Designing a nanobody against a Paraclostridium protein

A tyrosine sits in a surface loop of the target, an endonuclease/exonuclease/phosphatase family protein from Paraclostridium. It offers a binder both a broad ring to lean on and a hydroxyl for hydrogen bonding. The site also includes several lysines, an arginine and a short hydrophobic stretch of helix.

Target sequence: TDGVYLRSKKEQRGFIHTQFFINNKVVNIINTHLGLNEEERKIQIEEIYSYVNDLRGKIIICGDFNQTNIKIKDYYDLSILFSCENIETFQPSKSRIDYIFMSKNLRPSRYKVEFINLSDHYPVIGEFII

Starting nanobody: QVQLQESGGGLVQPGGSLRLSCAASGSISSDNVMGWYRQTPGNQRELVATIFSDGSTLYADSLKGRFTISRENAENTVYLQMNSLKPEDTAIYYCKYIDMSSDDFTDFYWGQGTQVTVSS

A model of the two together, with the target as the first chain:
């Protein structure tokens, strides 16, 4: 899209925060890969939530959460919004462990899981109106 | 703790119109998302339209321009105006309520569904 500029990319403990300017709006993308231990995942989610609470602009939180039924306060789960919550993203256990969450000031236009056999995870795609 | 009552389905000829309604009752929050989804036999439920707490809307691409979602002033009832109906719109239409106000996020509730049949 016109006017997309990378403003910053910060590697944090357990996630990458990439910030863009898109159409004169700040868009924050938090990409994470959570650990395999449940207590570790709880701590990681709390750290991400605390971090994003200080951000301005639009926020997308995505990645491999290694757990089903993950919830983040005040964020919309795109899969639930599109009634795709039962569509697997991880082939070995046939579970949905890859997520796209959006802040309330964002609006999506599309969500899908691509059934491509290039990995044991299926790509998850979200499209947004900026 | 939220109950949804759908109505307005039925049999209609191609090119006709129907208006679906969904009344929510129970522990209704001011921060919610409501929408309409549909399901045909052998398929998963698919998005038709949603309306967010700020009044903005989202429609499935394939239905663009034929269906309109709206919300009553009381914000406990949503409607789906369905125009220019086609046989492929035949499905069970479900209302969905998504509660965004509690610490137990992404709580959602489904209605029982209402049948829409478009047949020549």
């Amino acid at each position: 899209t016109d006017g997309v500029y990378l403003r910053s990319k910060k590697e944090q403990r357990g996630f990458i925060h990439t910030q863009f300017f898109i159409n004169n709006k700040v868009v924050n993308i938090i990409n994470t890969h959570l650990g395999l231990n449940e207590e570790e995942r709880k701590i990681q989610i709390e750290e991400i939530y605390s971090y994003v609470n200080d951000l301005r602009g639009k926020i997308i939180i995505c990645g491999d959460f290694n757990q089903t039924n993950i919830k983040i306060k005040d964020y919309y789960d795109l899969s639930i919004l599109f009634s795709c919550e039962n569509i697997e993203t991880f082939q070995p256990s046939k579970s949905r462990i890859d997520y796209i969450f959006m802040s309330k000031n964002l609006r999506p236009s599309r969500y899908k899981v691509e059934f491509i056999n290039l990995s044991d995870h299926y790509p998850v795609i979200g499209e947004f109106i900026i | 703790q939220v109950q949804l009552q759908e109505s307005g389905g039925g049999l209609v000829q191609p090119g006709g119109s129907l208006r679906l309604s969904c009344a929510a009752s129970g522990s209704i929050s001011s921060d919610n998302v409501m929408g309409w989804y549909r399901q045909t036999p052998g398929n998963q439920r698919e998005l038709v339209a949603t309306i967010f707490s700020d009044g903005s809307t989202l429609y499935a691409d394939s239905l663009k321009g034929r269906f309109t979602i709206s919300r009553e002033n009381a914000e406990n009832t949503v409607y789906l105006q369905m125009n220019s109906l086609k046989p492929e719109d035949t499905a069970i239409y479900y209302c969905k309520y998504i509660d965004m106000s509690s610490d137990d996020f992404t709580d959602f509730y489904w209605g029982q569904g209402t049948q829409v049949t478009v047949s020549s």

All structures and outcomes here were computed from models of the interface, not measured. Residues are numbered sequentially along each chain, without an antibody numbering scheme.

At the start, the binder's CDR2 loop laid Phe52 against target Tyr76, Leu81, Met102 and Arg107, while its Asp54 and Ser56 held that arginine by a salt bridge and a hydrogen bond. Binder framework residues Tyr37 and Leu47 met the helix, and CDR3 stretched from there to the target's Lys71 and Lys73.

The first variant combined F52L in CDR2 with D103P in CDR3, and predicted binding was greatly reduced. It gave up both the aromatic ring and a salt bridge to target Lys73. The nanobody could no longer be placed reliably, and neither substitution could be blamed alone.

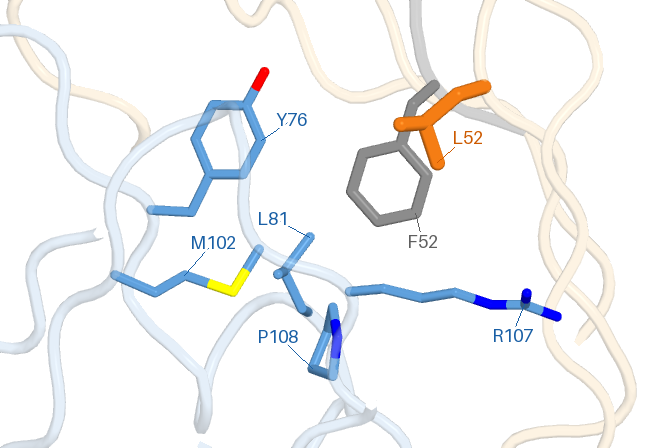
F52L, with the old side chain in gray, the new one in orange, and target residues including Tyr76, Leu81 and Arg107 in blue. Throughout, dashed lines are the polar contacts of just the one model drawn; the text follows the consensus of the predictions, so the two can differ.

M100D, in CDR3, improved predicted binding. Methionine had rested against target Tyr76; aspartate kept that contact and added a hydrogen bond between its backbone and that of target Asp74. A shorter, polar residue may have let the two loops fit together more closely. This became the best design so far.

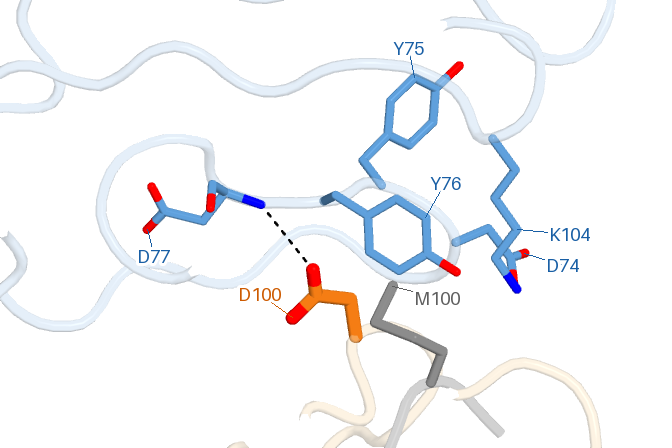
M100D beside target Asp74, Tyr76 and Lys104.

On that background, F52M was predicted to destabilize the complex. Methionine still reached target Tyr76 but let go of Met102 and Arg107, and binder Asp54 lost its salt bridge to the arginine. The flat ring probably helped position Arg107 in a way a flexible chain could not.

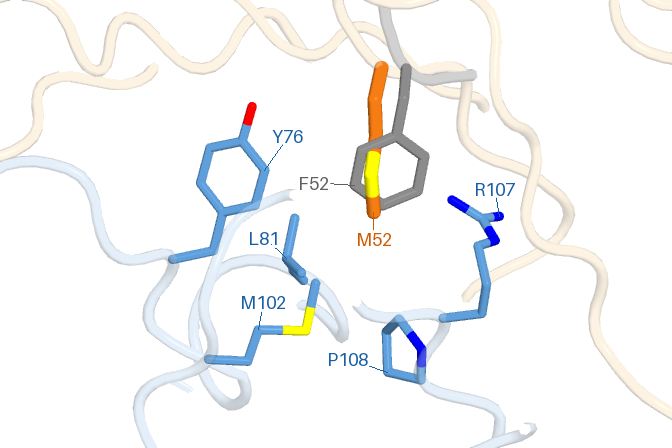
F52M among target Tyr76, Leu81, Met102 and Arg107.

Pairing T50R with S56D in CDR2 sharply reduced predicted binding. Binder Thr50 had only grazed target Leu81, and Ser56 had hydrogen-bonded to target Arg107. There was no dependable model of the new contacts, though a large charged residue beside the hydrophobic helix was a plausible problem.

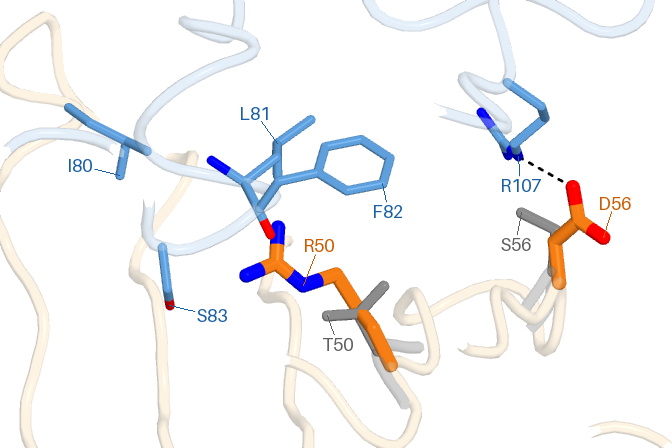
T50R and S56D with target Leu81, Phe82 and Arg107.

F52T, together with D107V in CDR3, was predicted to destabilize the complex severely. The variant removed the ring next to target Tyr76 and Arg107, along with an aspartate that had touched target Lys71. Its placement was uncertain, but threonine was probably too small to replace phenylalanine.

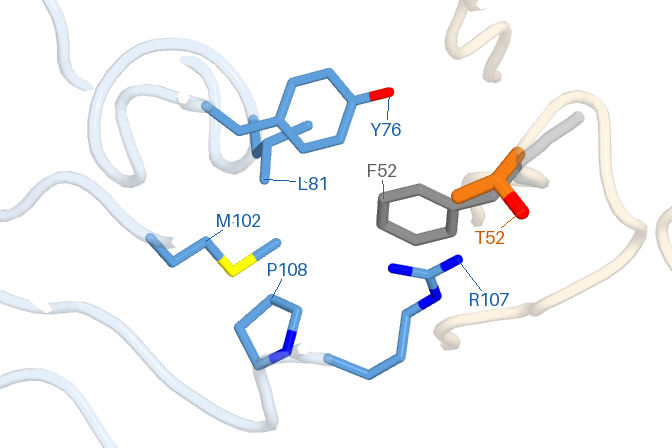
F52T laid onto the earlier design's pose, near target Tyr76, Leu81 and Arg107.

With F52S and the CDR3 substitution S102D, predicted binding was again greatly reduced, and no trustworthy arrangement emerged. Binder Ser102 had made no lasting contact, which pointed toward the missing ring, although the added charge could also have mattered.

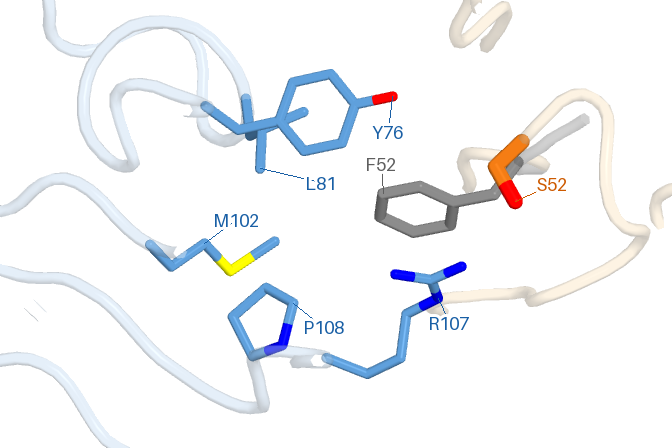
F52S laid onto the earlier design's pose, near target Tyr76, Met102 and Arg107.

Two CDR3 substitutions, D104Y and F108Y, improved predicted binding. Where Asp104 had brushed target Lys71, the tyrosine lay against target Lys73. Binder Tyr108 kept the old ring's contact with target Ile80 and added a hydrogen bond to Glu85, something phenylalanine's side chain cannot offer. The nanobody also shifted, bringing its Phe105 onto target Tyr76 and Ile80. Both substitutions were carried forward, their separate shares unknown.

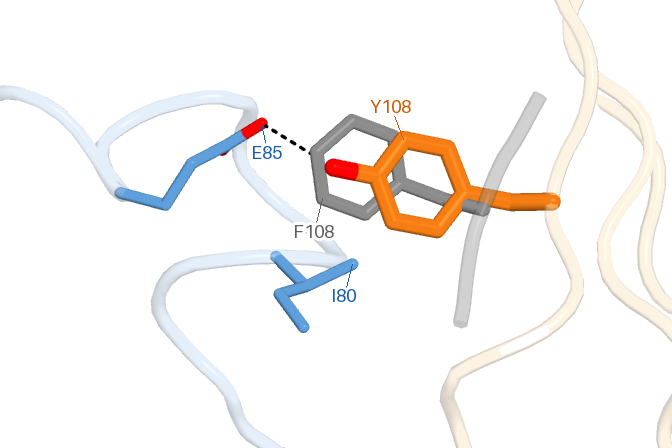
F108Y beside target Ile80 and Glu85.

L58D in CDR2 and D100S in CDR3 left predicted binding essentially unchanged. Position 58 largely withdrew from target Phe82, Pro108 and Ser109. Binder Ser100 lacked the salt bridge that aspartate had by now formed with target Lys104, but nestled along Asp74, Tyr75 and Tyr76, with a backbone hydrogen bond to Asp74. Gains and losses may have cancelled, and the variant was not kept.

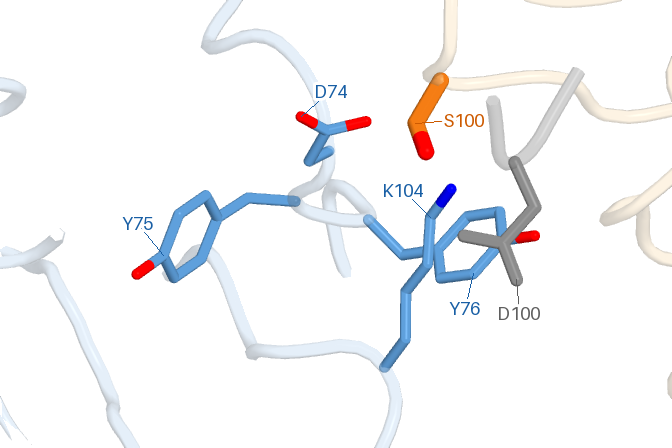
D100S near target Asp74, Tyr76 and Lys104, with the old binder laid onto the new pose.

Combining F52M with Y104R reduced predicted binding. Methionine again held only target Tyr76, and this time binder Asp54 and Ser56 both lost their bonds to target Arg107. The new arginine gave up tyrosine's contact with target Lys73, perhaps because a positive charge suited this lysine-rich loop poorly.

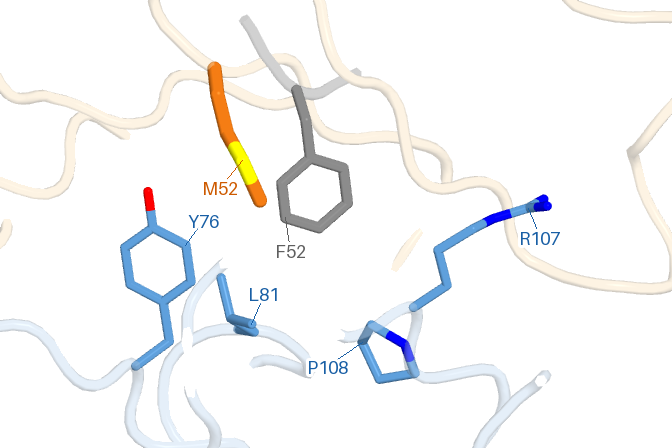
F52M with target Tyr76, Leu81 and Arg107.

Predicted binding stayed about level with F105Q and T106I in CDR3. Phenylalanine's contacts with target Tyr76, Asp77, Ile80 and Leu81 gave way to a backbone hydrogen bond with Lys71, while position 106 loosened its contact with that lysine. The nanobody shifted, and new contacts from its Asp31 and Val33 may have compensated. Neither substitution was retained.

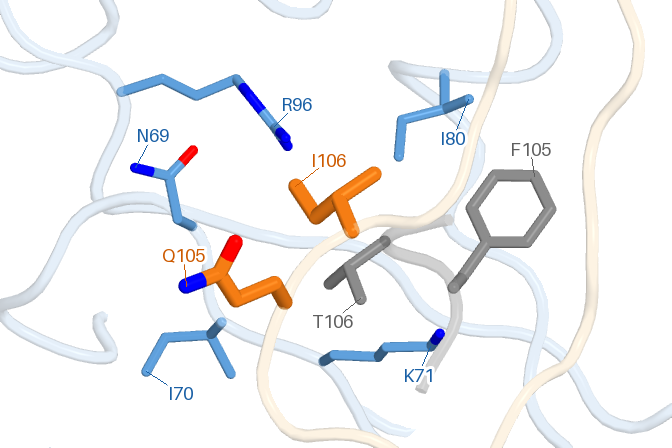
F105Q and T106I near target Asn69, Lys71 and Ile80, with the old binder laid onto the new pose.

S102N and D107P, also in CDR3, were predicted to stabilize the complex. Their own contacts did not explain why: position 102 only skimmed the target before and after, and position 107 had no consistent partner. Elsewhere, binder Tyr37 gained contact with target Leu81, Ile98 with target Ile80, and Lys96 formed a salt bridge to target Glu85. Proline restricts the backbone and might have favored a useful loop shape, but it was never tested alone. The pair joined the best design so far.

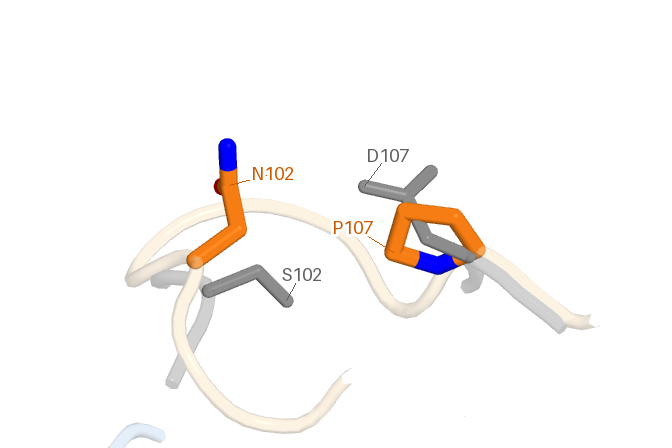
S102N and D107P, with the old binder laid onto the new pose and no target residue close enough to draw.

A variant carrying T50D and Y108F greatly reduced predicted binding. The contacts offered little explanation, since position 50 still grazed target Leu81 and the ring at 108 still met target Ile80 and Glu85. As with arginine earlier, a charge at position 50 may have been costly so near the hydrophobic helix, though the lost hydroxyl could have contributed.

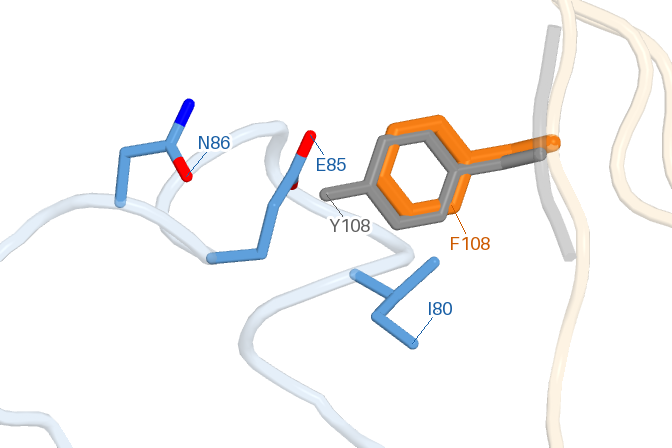
Y108F beside target Ile80, Glu85 and Asn86.

Y104D, which restored the starting residue, was predicted to destabilize the complex. The tyrosine by now only brushed target Asn69 and Lys71, and aspartate was similarly peripheral. Yet binder Val33 and Phe52 lost contact with target Tyr76, and Ile98 with target Ile80. This lone substitution showed that the predictions preferred tyrosine here, possibly through its effect on how the nanobody sat.

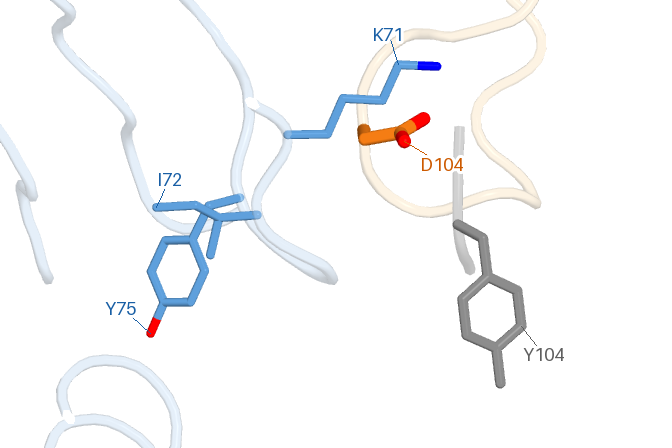
Y104D near target Lys71, Ile72 and Tyr75, with the old binder laid onto the new pose.

N102E made no appreciable difference to predicted binding. Like asparagine, glutamate only skimmed target Lys71, and formed no salt bridge despite its complementary charge. Asparagine stayed.

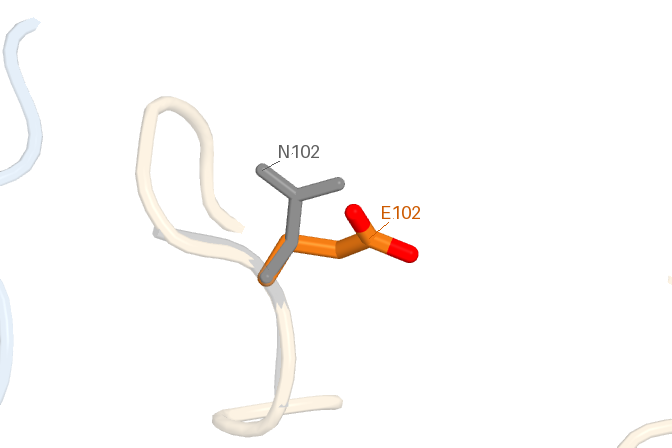
N102E, with no target residue close enough to draw.

Introducing two tryptophans, S56W and N102W, reduced predicted binding. Binder Trp56 lay against target Arg107 and Pro108 but lost serine's hydrogen bond, while Trp102 spread over target Lys71, Ile72 and Lys73. Meanwhile, binder Tyr37 and Phe52 lost packing against target Leu81, and Asp100 lost a salt bridge to target Lys71. The added bulk apparently displaced more useful interactions.

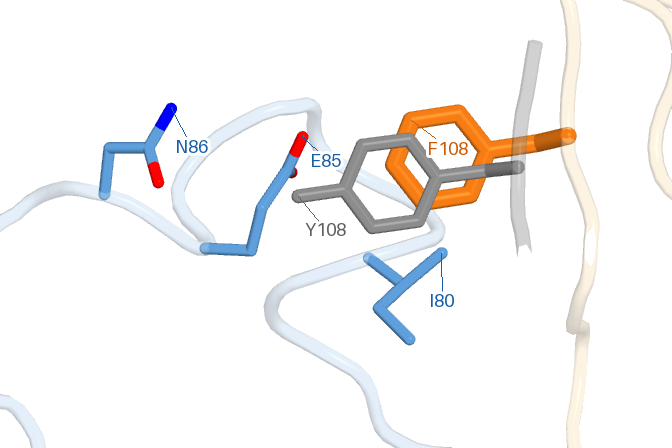
Y108F beside target Ile80, Glu85 and Asn86.

That last pairing was preceded by Y104T with Y108F, for which predicted binding was also reduced. Threonine made firmer contact with target Lys71 than tyrosine had, and phenylalanine still met target Ile80 and Glu85. However, binder Val33, Tyr37 and Ile98 lost packing against target Tyr76, Leu81 and Ile80, respectively. The resemblance to Y104D suggested an indirect role for Tyr104, without excluding one for the hydroxyl at 108.

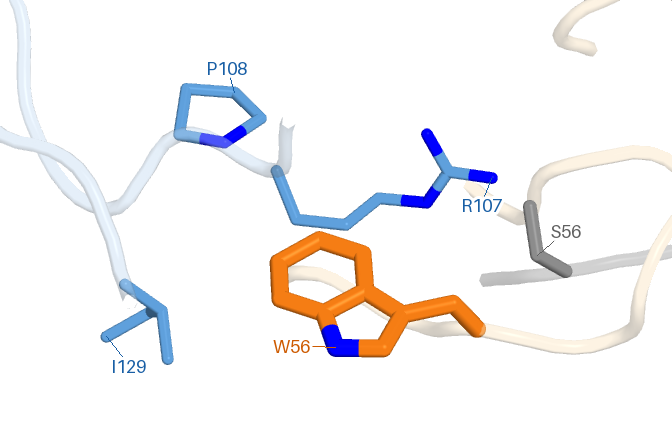
S56W beside target Arg107, Pro108 and Ile129.

S56N with D100A was predicted to destabilize the complex. Asparagine lost the hydrogen bond to target Arg107, and binder Phe52 and Asp54 also released that arginine. Alanine still touched target Tyr76 but could not replace aspartate's salt bridges to Lys71 and Lys104. Either loss could have been responsible.

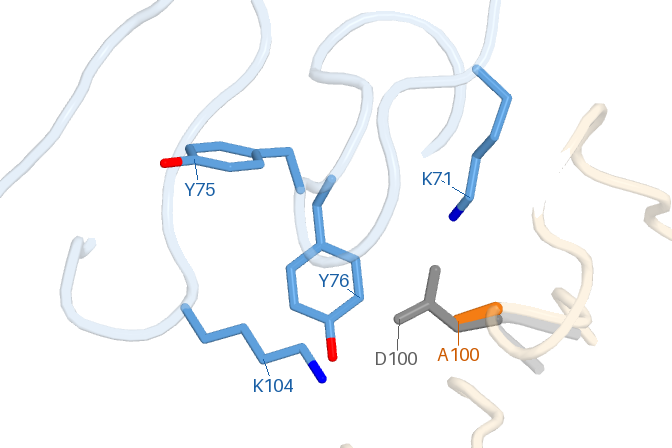
D100A among target Lys71, Tyr76 and Lys104.

The best design overall carried M100D, S102N, D104Y, D107P and F108Y. Its interface was modelled with confidence, and its predicted binding was greatly improved over the start.

Final nanobody: QVQLQESGGGLVQPGGSLRLSCAASGSISSDNVMGWYRQTPGNQRELVATIFSDGSTLYADSLKGRFTISRENAENTVYLQMNSLKPEDTAIYYCKYIDDSNDYFTPYYWGQGTQVTVSS

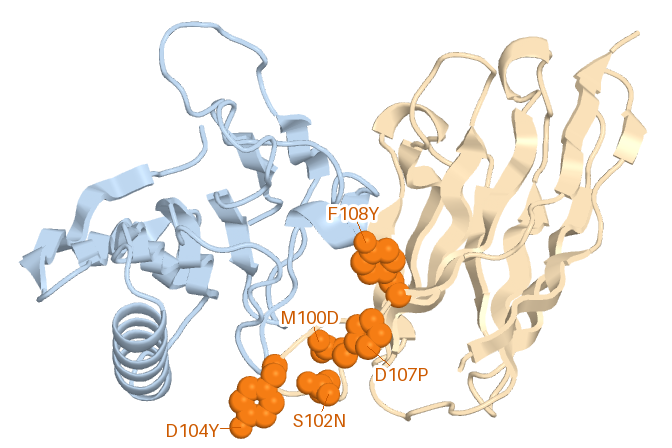
The final complex, with the target pale blue, the binder pale orange and the changed side chains as orange spheres.

Against this target, the predictions favored an aromatic Phe52 in the binder, spanning target Tyr76, Leu81 and Arg107, with binder Asp54 and a small Ser56 securing the arginine. Binder Tyr37, Leu47, Lys96 and Ile98 covered the helix, though none was varied. In CDR3, they favored a small polar residue at 100, with aspartate reaching the target's lysines, and tyrosine at 104. Binder Tyr108, against target Ile80 and Glu85, was supported only in combination, as were Asn102 and Pro107. The predictions argued against replacing the ring at 52 with a nonaromatic side chain and, less directly, against a charge at 50 or anything larger than serine at 56.